# Editing an antibody against a thioredoxin family protein

The target is a thioredoxin family protein from Gammaproteobacteria.

Target sequence: MLKIESAQALSDARNGASLILFGGEQCGVCHALKPKLQDMLSTEFPLVSGYYIDCHGRAAGTCAQERVFSLPVVQIWLEGKLFAEFSRVFSLGQVQAAIAHPYRLLFE

Starting antibody Fv, numbered sequentially along each chain: VH: QVQLQESGPGLVKPSETLSLTCTVSGYSIRRKDLWGWIRQPPGKGLEWIGSIFASRFTSYNPSLKTRVTISVDTSKNQFSLKLSSVTAADTAVYYCARLVVPGPRSRPPSDDASDIWGQGTMVTVSS VL: QSALTQPPSASGSPGQSVTISCTGTSSDDLGYGYVSWYQQHPGKAPKLMIYEDSKRPSGVPDRFSGSKSGNTASLTVSGLQAEDEADYYCSSFGNHFRVVFGGGTKLTVL

Structure prediction before any mutation:
């Protein structure tokens, strides 16, 4: 996953087909989730770009501006629009299911 | 048989805009197709300029992004390149191509898993 | 954009095998990208030989094989023939549909 460190980088990521993980260095669930999301994108959705933003690091201000106050958060962006959002408690299967149909419509 | 043909001026003055069109024949442009522009300066390697899906998702080489626009016109079965503010460093052979798109590993490979390239057109940037 | 490193040249005798390497930089992780290999004869457009690390397009002989391990990809040409003399480029297809080419390797058949 490509690391987002600024508000501009976040804005740029949202103009494509992307999955954005809001996490933090002190979030154990985020560390466990990140490699699983990367593997899912590589295996099932090669055209969805994966991004990671560290809300406990340099991007803390950006996360606050986006009103991300609890972690993890996963957002799916398609064509500049927020298509789906998952926060705190969700499964990898729920994220996969949300991407599968729109991915087929856009790229297959 | 599918063919791609680059067209446009072979000579462009510095600071002006390089403009090329790729005409696709024998095949109708589809939403899932990835169309790219790649260039090769004389005696040098390949450089990807950018790509577009016919669904209008674009990606550009970061080193060129501020100067590049790629567009598709499905009604004319064409896609195009505009490169602004050119210098001598932009002198190259320019290729258009349909690029192979990676598929999910959980599904069978696509039947059209081969690329298609134009023959290339030389563009010289000179006074 | 990341650079991909290839040796500038490679050579082999007819019937032998040659392997060309392609290595990503620390800022370019080939492990999560999709590697392709292109063959280019002088004056001609590139031709895809390998895609998705190790797959061959229809019509490419099976003596061309690709592999990837960690941040290094390899193209192996076995049963070397005179017609294999060409330039070979690796490329990566990464996040945001970005494509990066290696610097190229001139393969000489001795």
């Amino acid at each position: 996953m490509l690391k987002i460190e600024s508000a501009q980088a976040l804005s740029d990521a949202r103009n494509g087909a992307s999955l954005i993980l809001f996490g933090g260095e002190q979030c154990g669930v985020c560390h466990a989730l990140k490699p699983k999301l990367q593997d899912m994108l590589s295996t099932e959705f090669p055209l969805v770009s994966g991004y990671y933003i560290d809300c406990h690091g340099r991007a803390a201000g950006t996360c606050a501006q986006e009103r991300v106050f609890s972690l993890p958060v996963v957002q799916i962006w398609l064509e500049g629009k927020l298509f789906a959002e998952f926060s705190r408690v969700f499964s990898l299967g729920q994220v996969q299911a949300a991407i599968a149909h729109p991915y087929r419509l856009l790229f297959e | 048989q599918v063919q791609l043909q680059e067209s446009g001026p072979g000579l462009v003055k510095p600071s002006e805009t390089l403009s090329l069109t790729c005409t696709v024949s024998g095949y109708s442009i589809r939403r899932k197709d990835l169309w790219g522009w790649i260039r090769q300066p004389p005696g040098k390697g390949l450089e990807w300029i950018g790509s577009i899906f016919a669904s209008r998702f674009t990606s550009y080489n970061p080193s060129l992004k501020t100067r590049v626009t790629i567009s598709v016109d499905t009604s004319k079965n064409q896609f195009s390149l505009k490169l602004s503010s050119v210098t001598a460093a932009d002198t190259a052979v320019y290729y258009c191509a349909r690029l192979v798109v990676p598929g999910p590993r959980s599904r069978p490979p696509s039947d059209d898993a081969s690329d298609i390239w134009g023959q290339g057109t030389m563009v010289t940037v000179s006074s | 954009q990341s650079a991909l490193t290839q040796p500038p040249s490679a050579s082999g005798s007819p019937g032998q095998s040659v392997t060309i390497s392609c290595t990503g930089t620390s800022s370019d992780d080939l492990g999560y990208g999709y590697v392709s290999w292109y063959q280019q004869h002088p004056g001609k457009a590139p031709k895809l030989m390998i895609y998705e690390d190790s797959k061959r397009p229809s019509g490419v002989p099976d003596r061309f094989s690709g592999s990837k391990s960690g941040n290094t990809a390899s193209l192996t040409v076995s049963g070397l023939q005179a017609e294999d003399e060409a330039d070979y480029y690796c490329s990566s297809f990464g996040n945001h549909f970005r494509v990066v080419f290696g610097g190229g390797t001139k393969l000489t058949v001795l």

All structures and binding effects here are model predictions, and experiments might show otherwise.

## Mutant 1

What does VH G103→Q + VL G31→D do to the starting design?

Prediction: The modelled interface improves, and this mutant becomes the baseline. VH 103, in CDR-H3, only grazes target P46 as either residue, while VL 31, in CDR-L1, makes no lasting contact before or after. The contacts neither explain the gain nor show which edit supplies it.

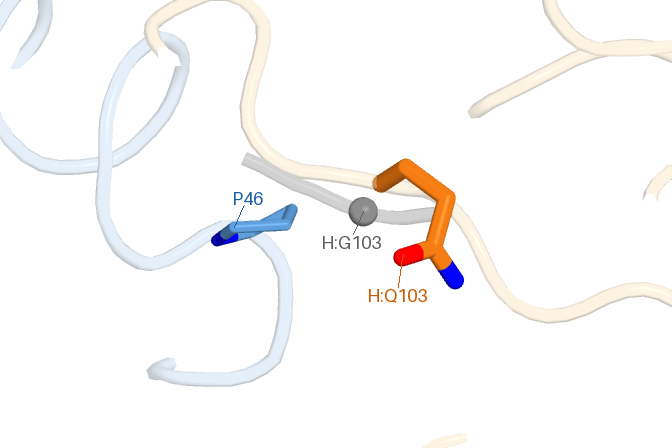
VH G103→Q near target P46, with the old side chain gray, the new one orange and target residues blue. Throughout, dashed lines are the polar contacts of just the one model drawn; only those that persist from model to model count as bonds in the text.

## Mutant 2

How does VL N95→A + VL H96→N fare in CDR-L3?

Prediction: The modelled interaction gets stronger, and both edits carry forward. VL 95 goes from resting on target S49 to brushing L2, S49 and Y51. VL 96 gives up the histidine's contacts with target A13 and Y51 but keeps its backbone hydrogen bond to S49. VL Y32 gains a bond to the target's G50 backbone, so the smaller pair may let the light chain settle against this strand.

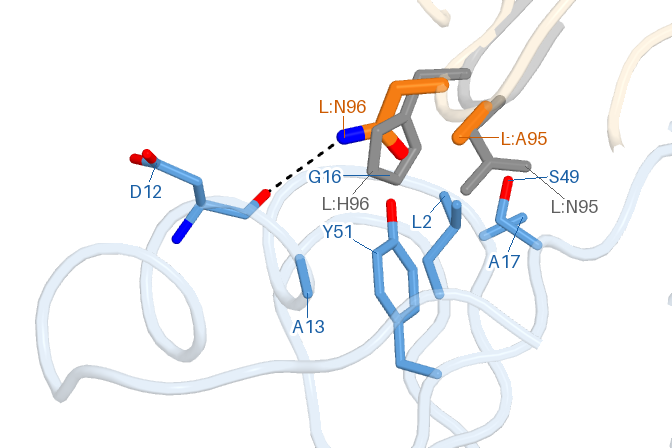
VL N95→A + VL H96→N beside target L2, A13, S49 and Y51.

## Mutant 3

What follows from VH F53→L + VH P102→G?

Prediction: The pair is predicted to impair binding severely and is dropped. In the baseline, VH F53 in CDR-H2 lies against target L47 and F107, and VH P102 against P46 and L47. The mutant cannot be placed reliably on the target. Lost hydrophobic surface or a looser CDR-H3 could be responsible.

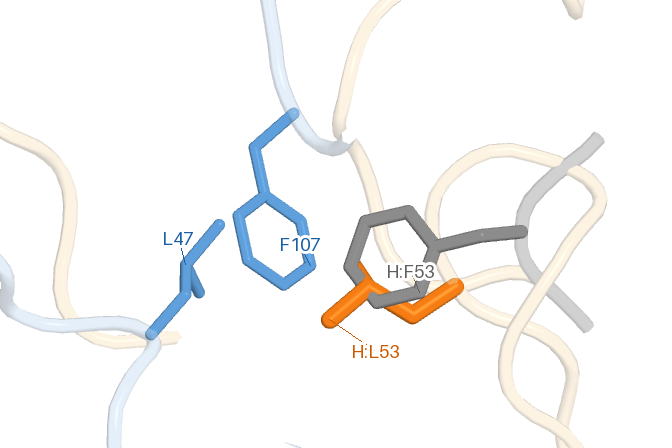
VH F53→L with target L47 and F107.

## Mutant 4

What is the effect of VL F97→L?

Prediction: This edit is predicted to improve binding and joins the baseline. The phenylalanine touches target L47 and F107, the leucine only L47. Meanwhile VH R31 gains contact with target L105 and E108, and VH S106 hydrogen-bonds to the target's T43 backbone. Leucine may preserve the hydrophobic contact while letting the heavy chain sit more snugly.

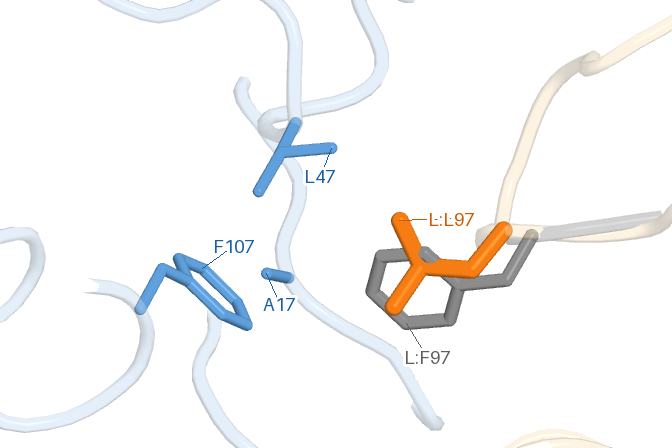
VL F97→L near target A17, L47 and F107.

## Mutant 5

How does the nearby edit VL F93→I compare?

Prediction: Modelled binding is essentially unchanged, so the baseline stays. Isoleucine loses the ring's contact with target L47, but VH P102 picks up that residue, perhaps compensating. VH R31 shifts its hydrogen bond from the backbone of target L105 to that of E108.

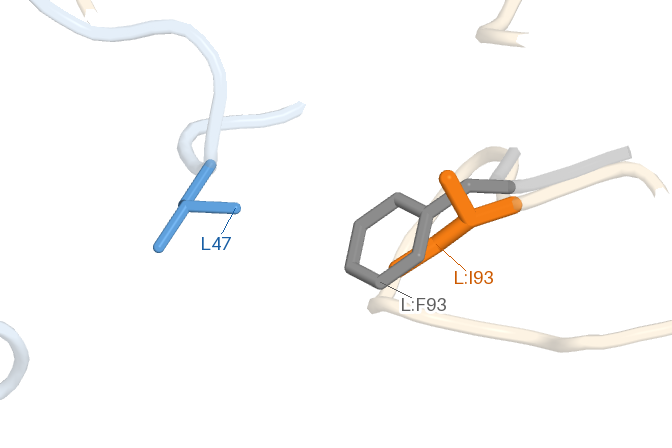
VL F93→I beside target L47.

## Mutant 6

What happens with VL D28→I in CDR-L1?

Prediction: The modelled interface is about as good, and the edit is not kept. Aspartate touches target L2, whereas isoleucine, though hydrophobic, finds no steady partner. VH S106 also loses a bond to the target's T43 backbone, apparently at little cost.

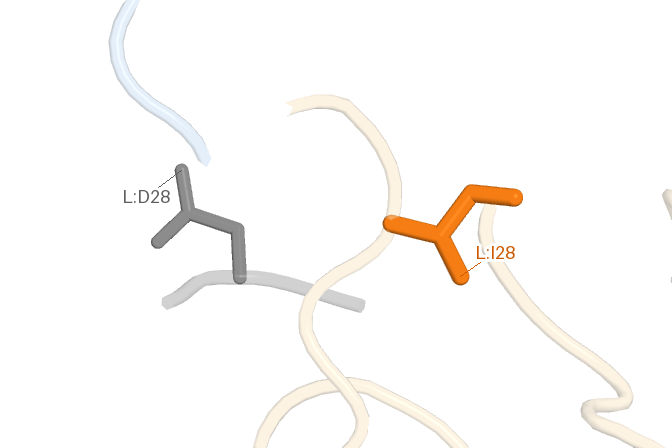
VL D28→I, with the old binder laid onto the new pose and no target residue close enough to draw.

## Mutant 7

What about a flexible side chain, VL F93→M?

Prediction: Predicted binding holds level, and the baseline stands. Methionine also leaves target L47, which VH P102 again takes up. The baseline's hydrogen bonds from VH S106 to target T43 and from VL N96 to target Y51 drop out without an evident penalty.

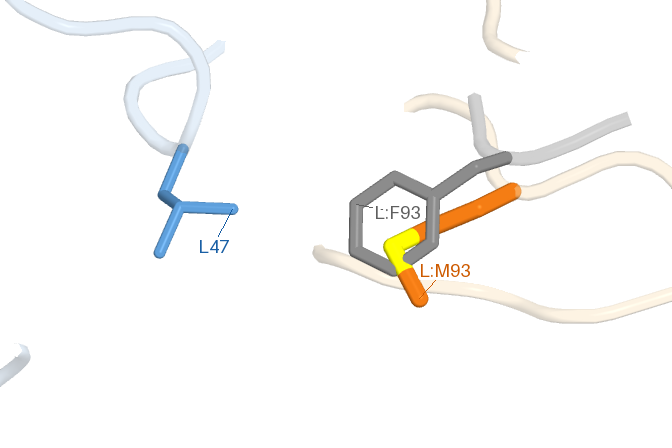
VL F93→M next to target L47.

## Mutant 8

How does the interface respond to VH R105→I + VL F93→D?

Prediction: The modelled interface deteriorates sharply, and the pair is discarded. VH R105, in CDR-H3, lies along target S42 and T43 and hydrogen-bonds to both. Isoleucine retains only the backbone bond and packing at T43. VL D93 loses target L47 and places a charge near a hydrophobic patch. Either edit could be costly, and VH R31 and VH S106 lose contacts too.

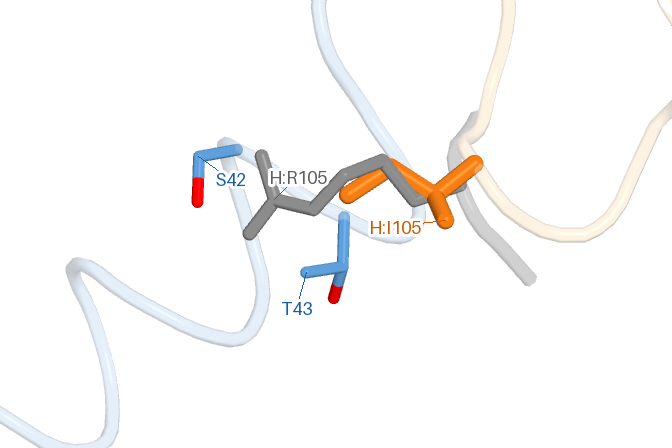
VH R105→I with target S42 and T43.

## Mutant 9

What results from VH S55→P + VL Y32→A?

Prediction: The modelled interaction gets weaker, so neither edit is kept. Proline in CDR-H2 loses the serine's contact with target L106, including a hydrogen bond to its backbone. Alanine still touches target L2 but loses the tyrosine's bond to the G50 backbone. VH K32 engages target L105 to F107 as VH R31 lets go, which apparently fails to compensate.

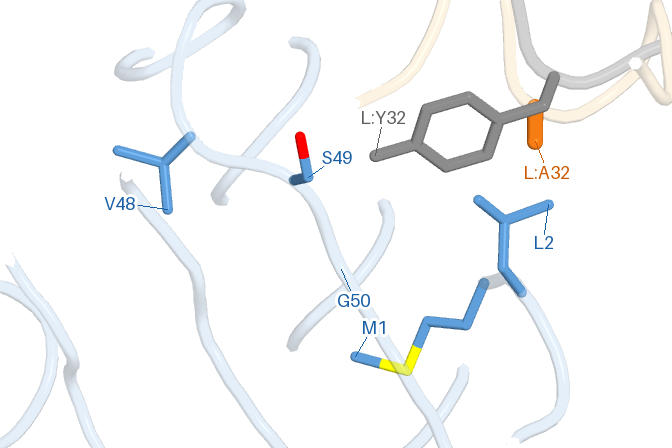
VL Y32→A near target L2, S49 and G50.

## Mutant 10

What does removing a side chain with VL D28→G do?

Prediction: The modelled interaction is about equally strong, and the baseline remains. Glycine only skims target L2, and VH R31 loses its bond to the target's L105 backbone. As with isoleucine, the aspartate's contact seems dispensable.

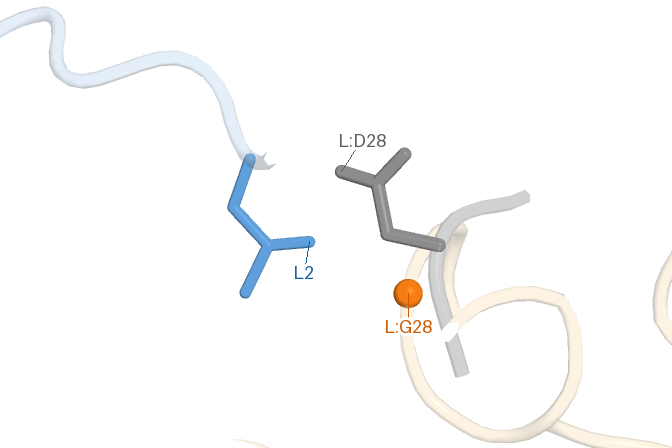
VL D28→G beside target L2.

## Mutant 11

How does VH R105→S + VL L97→F turn out?

Prediction: The combination is predicted to impair binding and is set aside. Serine keeps only the backbone bond to target T43. VL F97 regains target F107, while VH R31 loses its packing against target L105 and E108. Because this reverses the favorable edit of mutant 4, the decline cannot be pinned on losing arginine.

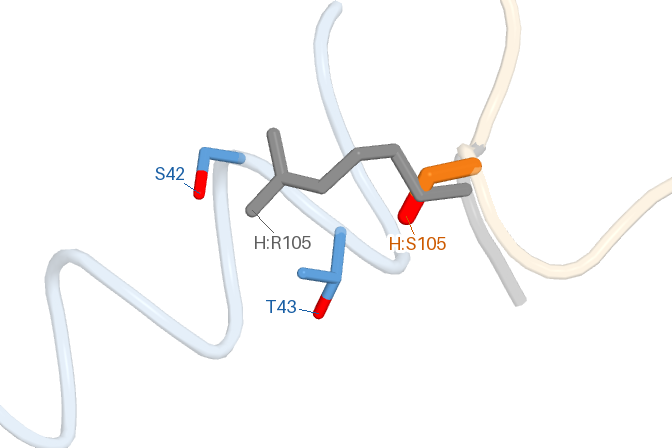
VH R105→S by target S42 and T43.

## Mutant 12

What changes with VH S106→G?

Prediction: Modelled binding hardly moves, and serine stays. Glycine gives up the packing and hydrogen bonds at target T43, and VH R105 lets go of target S42. This suggests that some of the polar network at this helix is expendable.

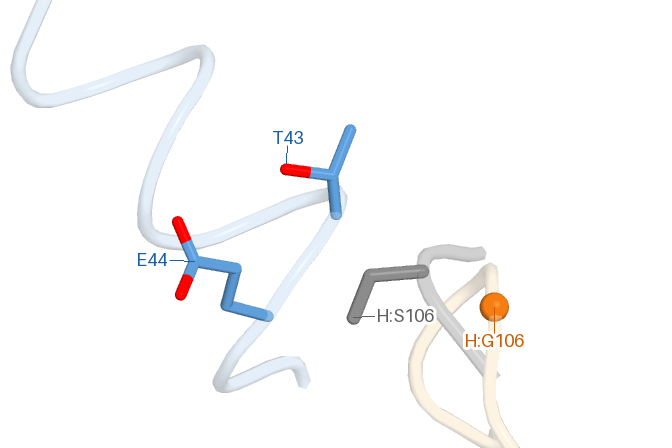
VH S106→G near target T43 and E44.

## Mutant 13

What is expected of VL D28→N + VL N96→S?

Prediction: The modelled interface is comparable, and neither edit carries forward. VL N28 loses target L2. VL S96 loses the hydrogen bond to target Y51 but retains the one to S49, which uses the binder's backbone and so depends less on the side chain.

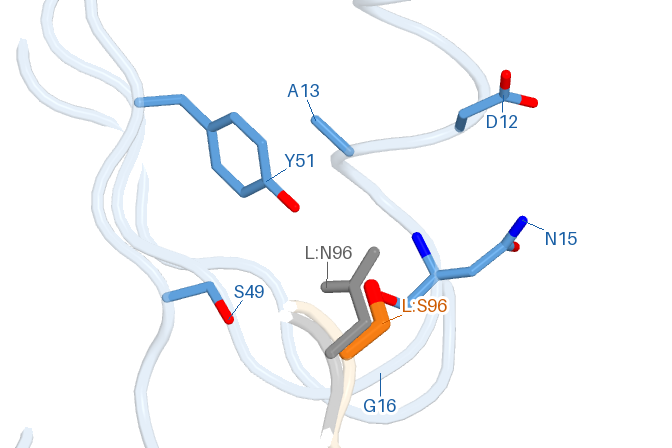
VL N96→S among target A13, S49 and Y51.

## Mutant 14

How does VL F93→L perform?

Prediction: Predicted binding is similar, leaving the baseline in place. Leucine loses target L47, and heavy-chain contacts with target L105, S42 and T43 thin out. No new contact from VH P102 appears this time, so the ring may simply contribute little.

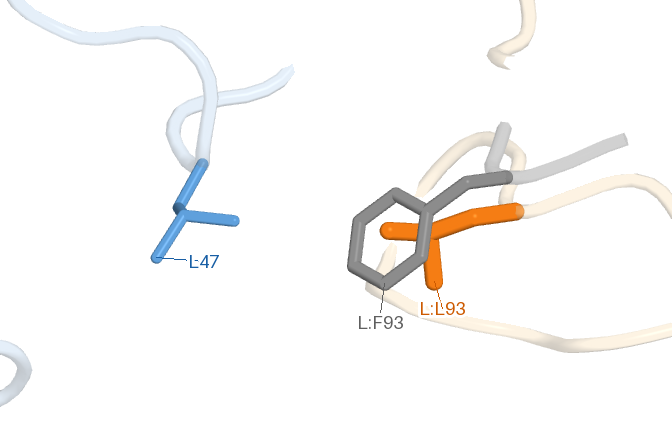
VL F93→L alongside target L47.

## Mutant 15

What comes of VH S106→H + VL N96→M?

Prediction: The modelled interaction neither strengthens nor weakens appreciably, and the pair is not adopted. Histidine trades the serine's hydrogen bonds for a glancing touch on target T43. Methionine loses the bond to target Y51 but reaches D12 and N15, while its backbone still holds S49. Gains and losses may cancel.

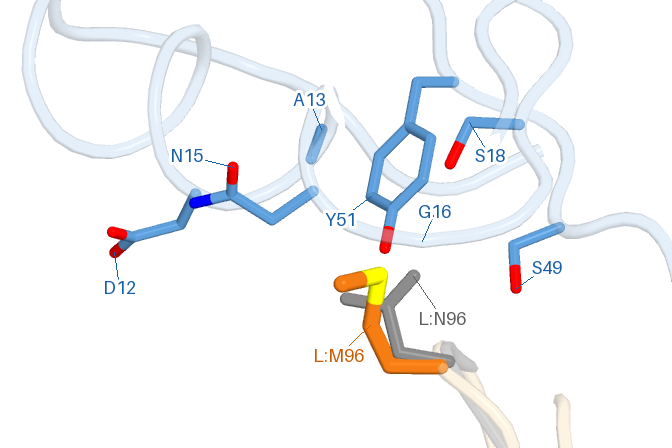
VL N96→M near target D12, N15, S49 and Y51.

## Mutant 16

What does VH R31→V + VL L97→M bring?

Prediction: The modelled interface is roughly equivalent, so the baseline is retained. In CDR-H1, valine loses the arginine's hold on target L105, keeps E108 and adds F107. Methionine touches both target L47 and F107. New hydrophobic contact may offset the lost hydrogen bond.

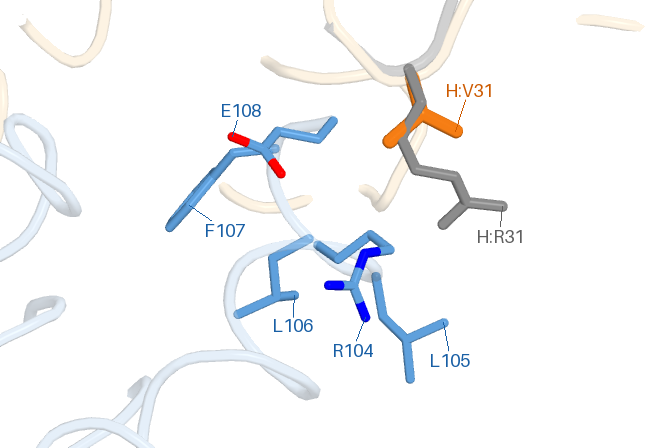
VH R31→V with target L105, F107 and E108.

## What this target wants

The best design is mutant 4, carrying VH G103→Q + VL G31→D + VL N95→A + VL H96→N + VL F97→L. Its modelled interface is confidently placed and far better than the starting one.

Final sequences: VH: QVQLQESGPGLVKPSETLSLTCTVSGYSIRRKDLWGWIRQPPGKGLEWIGSIFASRFTSYNPSLKTRVTISVDTSKNQFSLKLSSVTAADTAVYYCARLVVPQPRSRPPSDDASDIWGQGTMVTVSS VL: QSALTQPPSASGSPGQSVTISCTGTSSDDLDYGYVSWYQQHPGKAPKLMIYEDSKRPSGVPDRFSGSKSGNTASLTVSGLQAEDEADYYCSSFGANLRVVFGGGTKLTVL

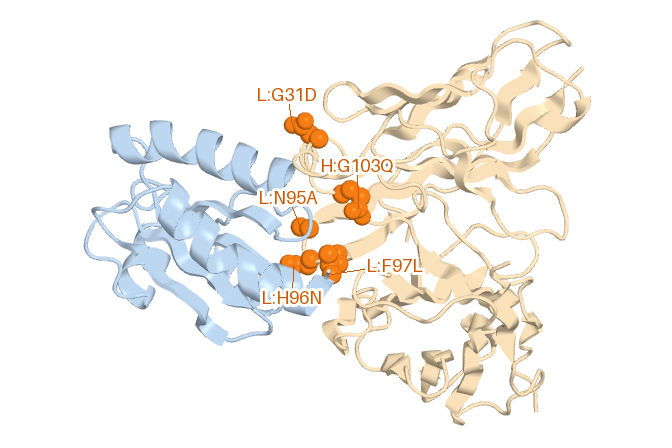
The final complex, with the target pale blue, the binder pale orange and side chains that differ from the start as orange spheres.

The predictions favor hydrophobic cover for target P46, L47, L106 and F107, supplied by aromatic VH F53 and VH F57 with VH V101, VH P104 and VL L97. Leucine beats phenylalanine at VL 97, the only gain traced to a single edit.

Around this patch, they favor hydrogen-bonding side chains: VH R105 at target S42 and T43, VH S55 at the target's L106 backbone and VL Y32 at its G50 backbone. Support for each comes only from paired edits. The small pair VL A95 and VL N96 suits the target strand at S49, and VH R107 forms a salt bridge with target E108, though it is never varied.

VL 28 and VH 106 tolerate varied side chains, and VL 93 accepts other hydrophobic ones. The predictions argue most strongly against trimming VH F53 and VH P102 together, and against combining a hydrophobic VH 105 with an acidic VL 93.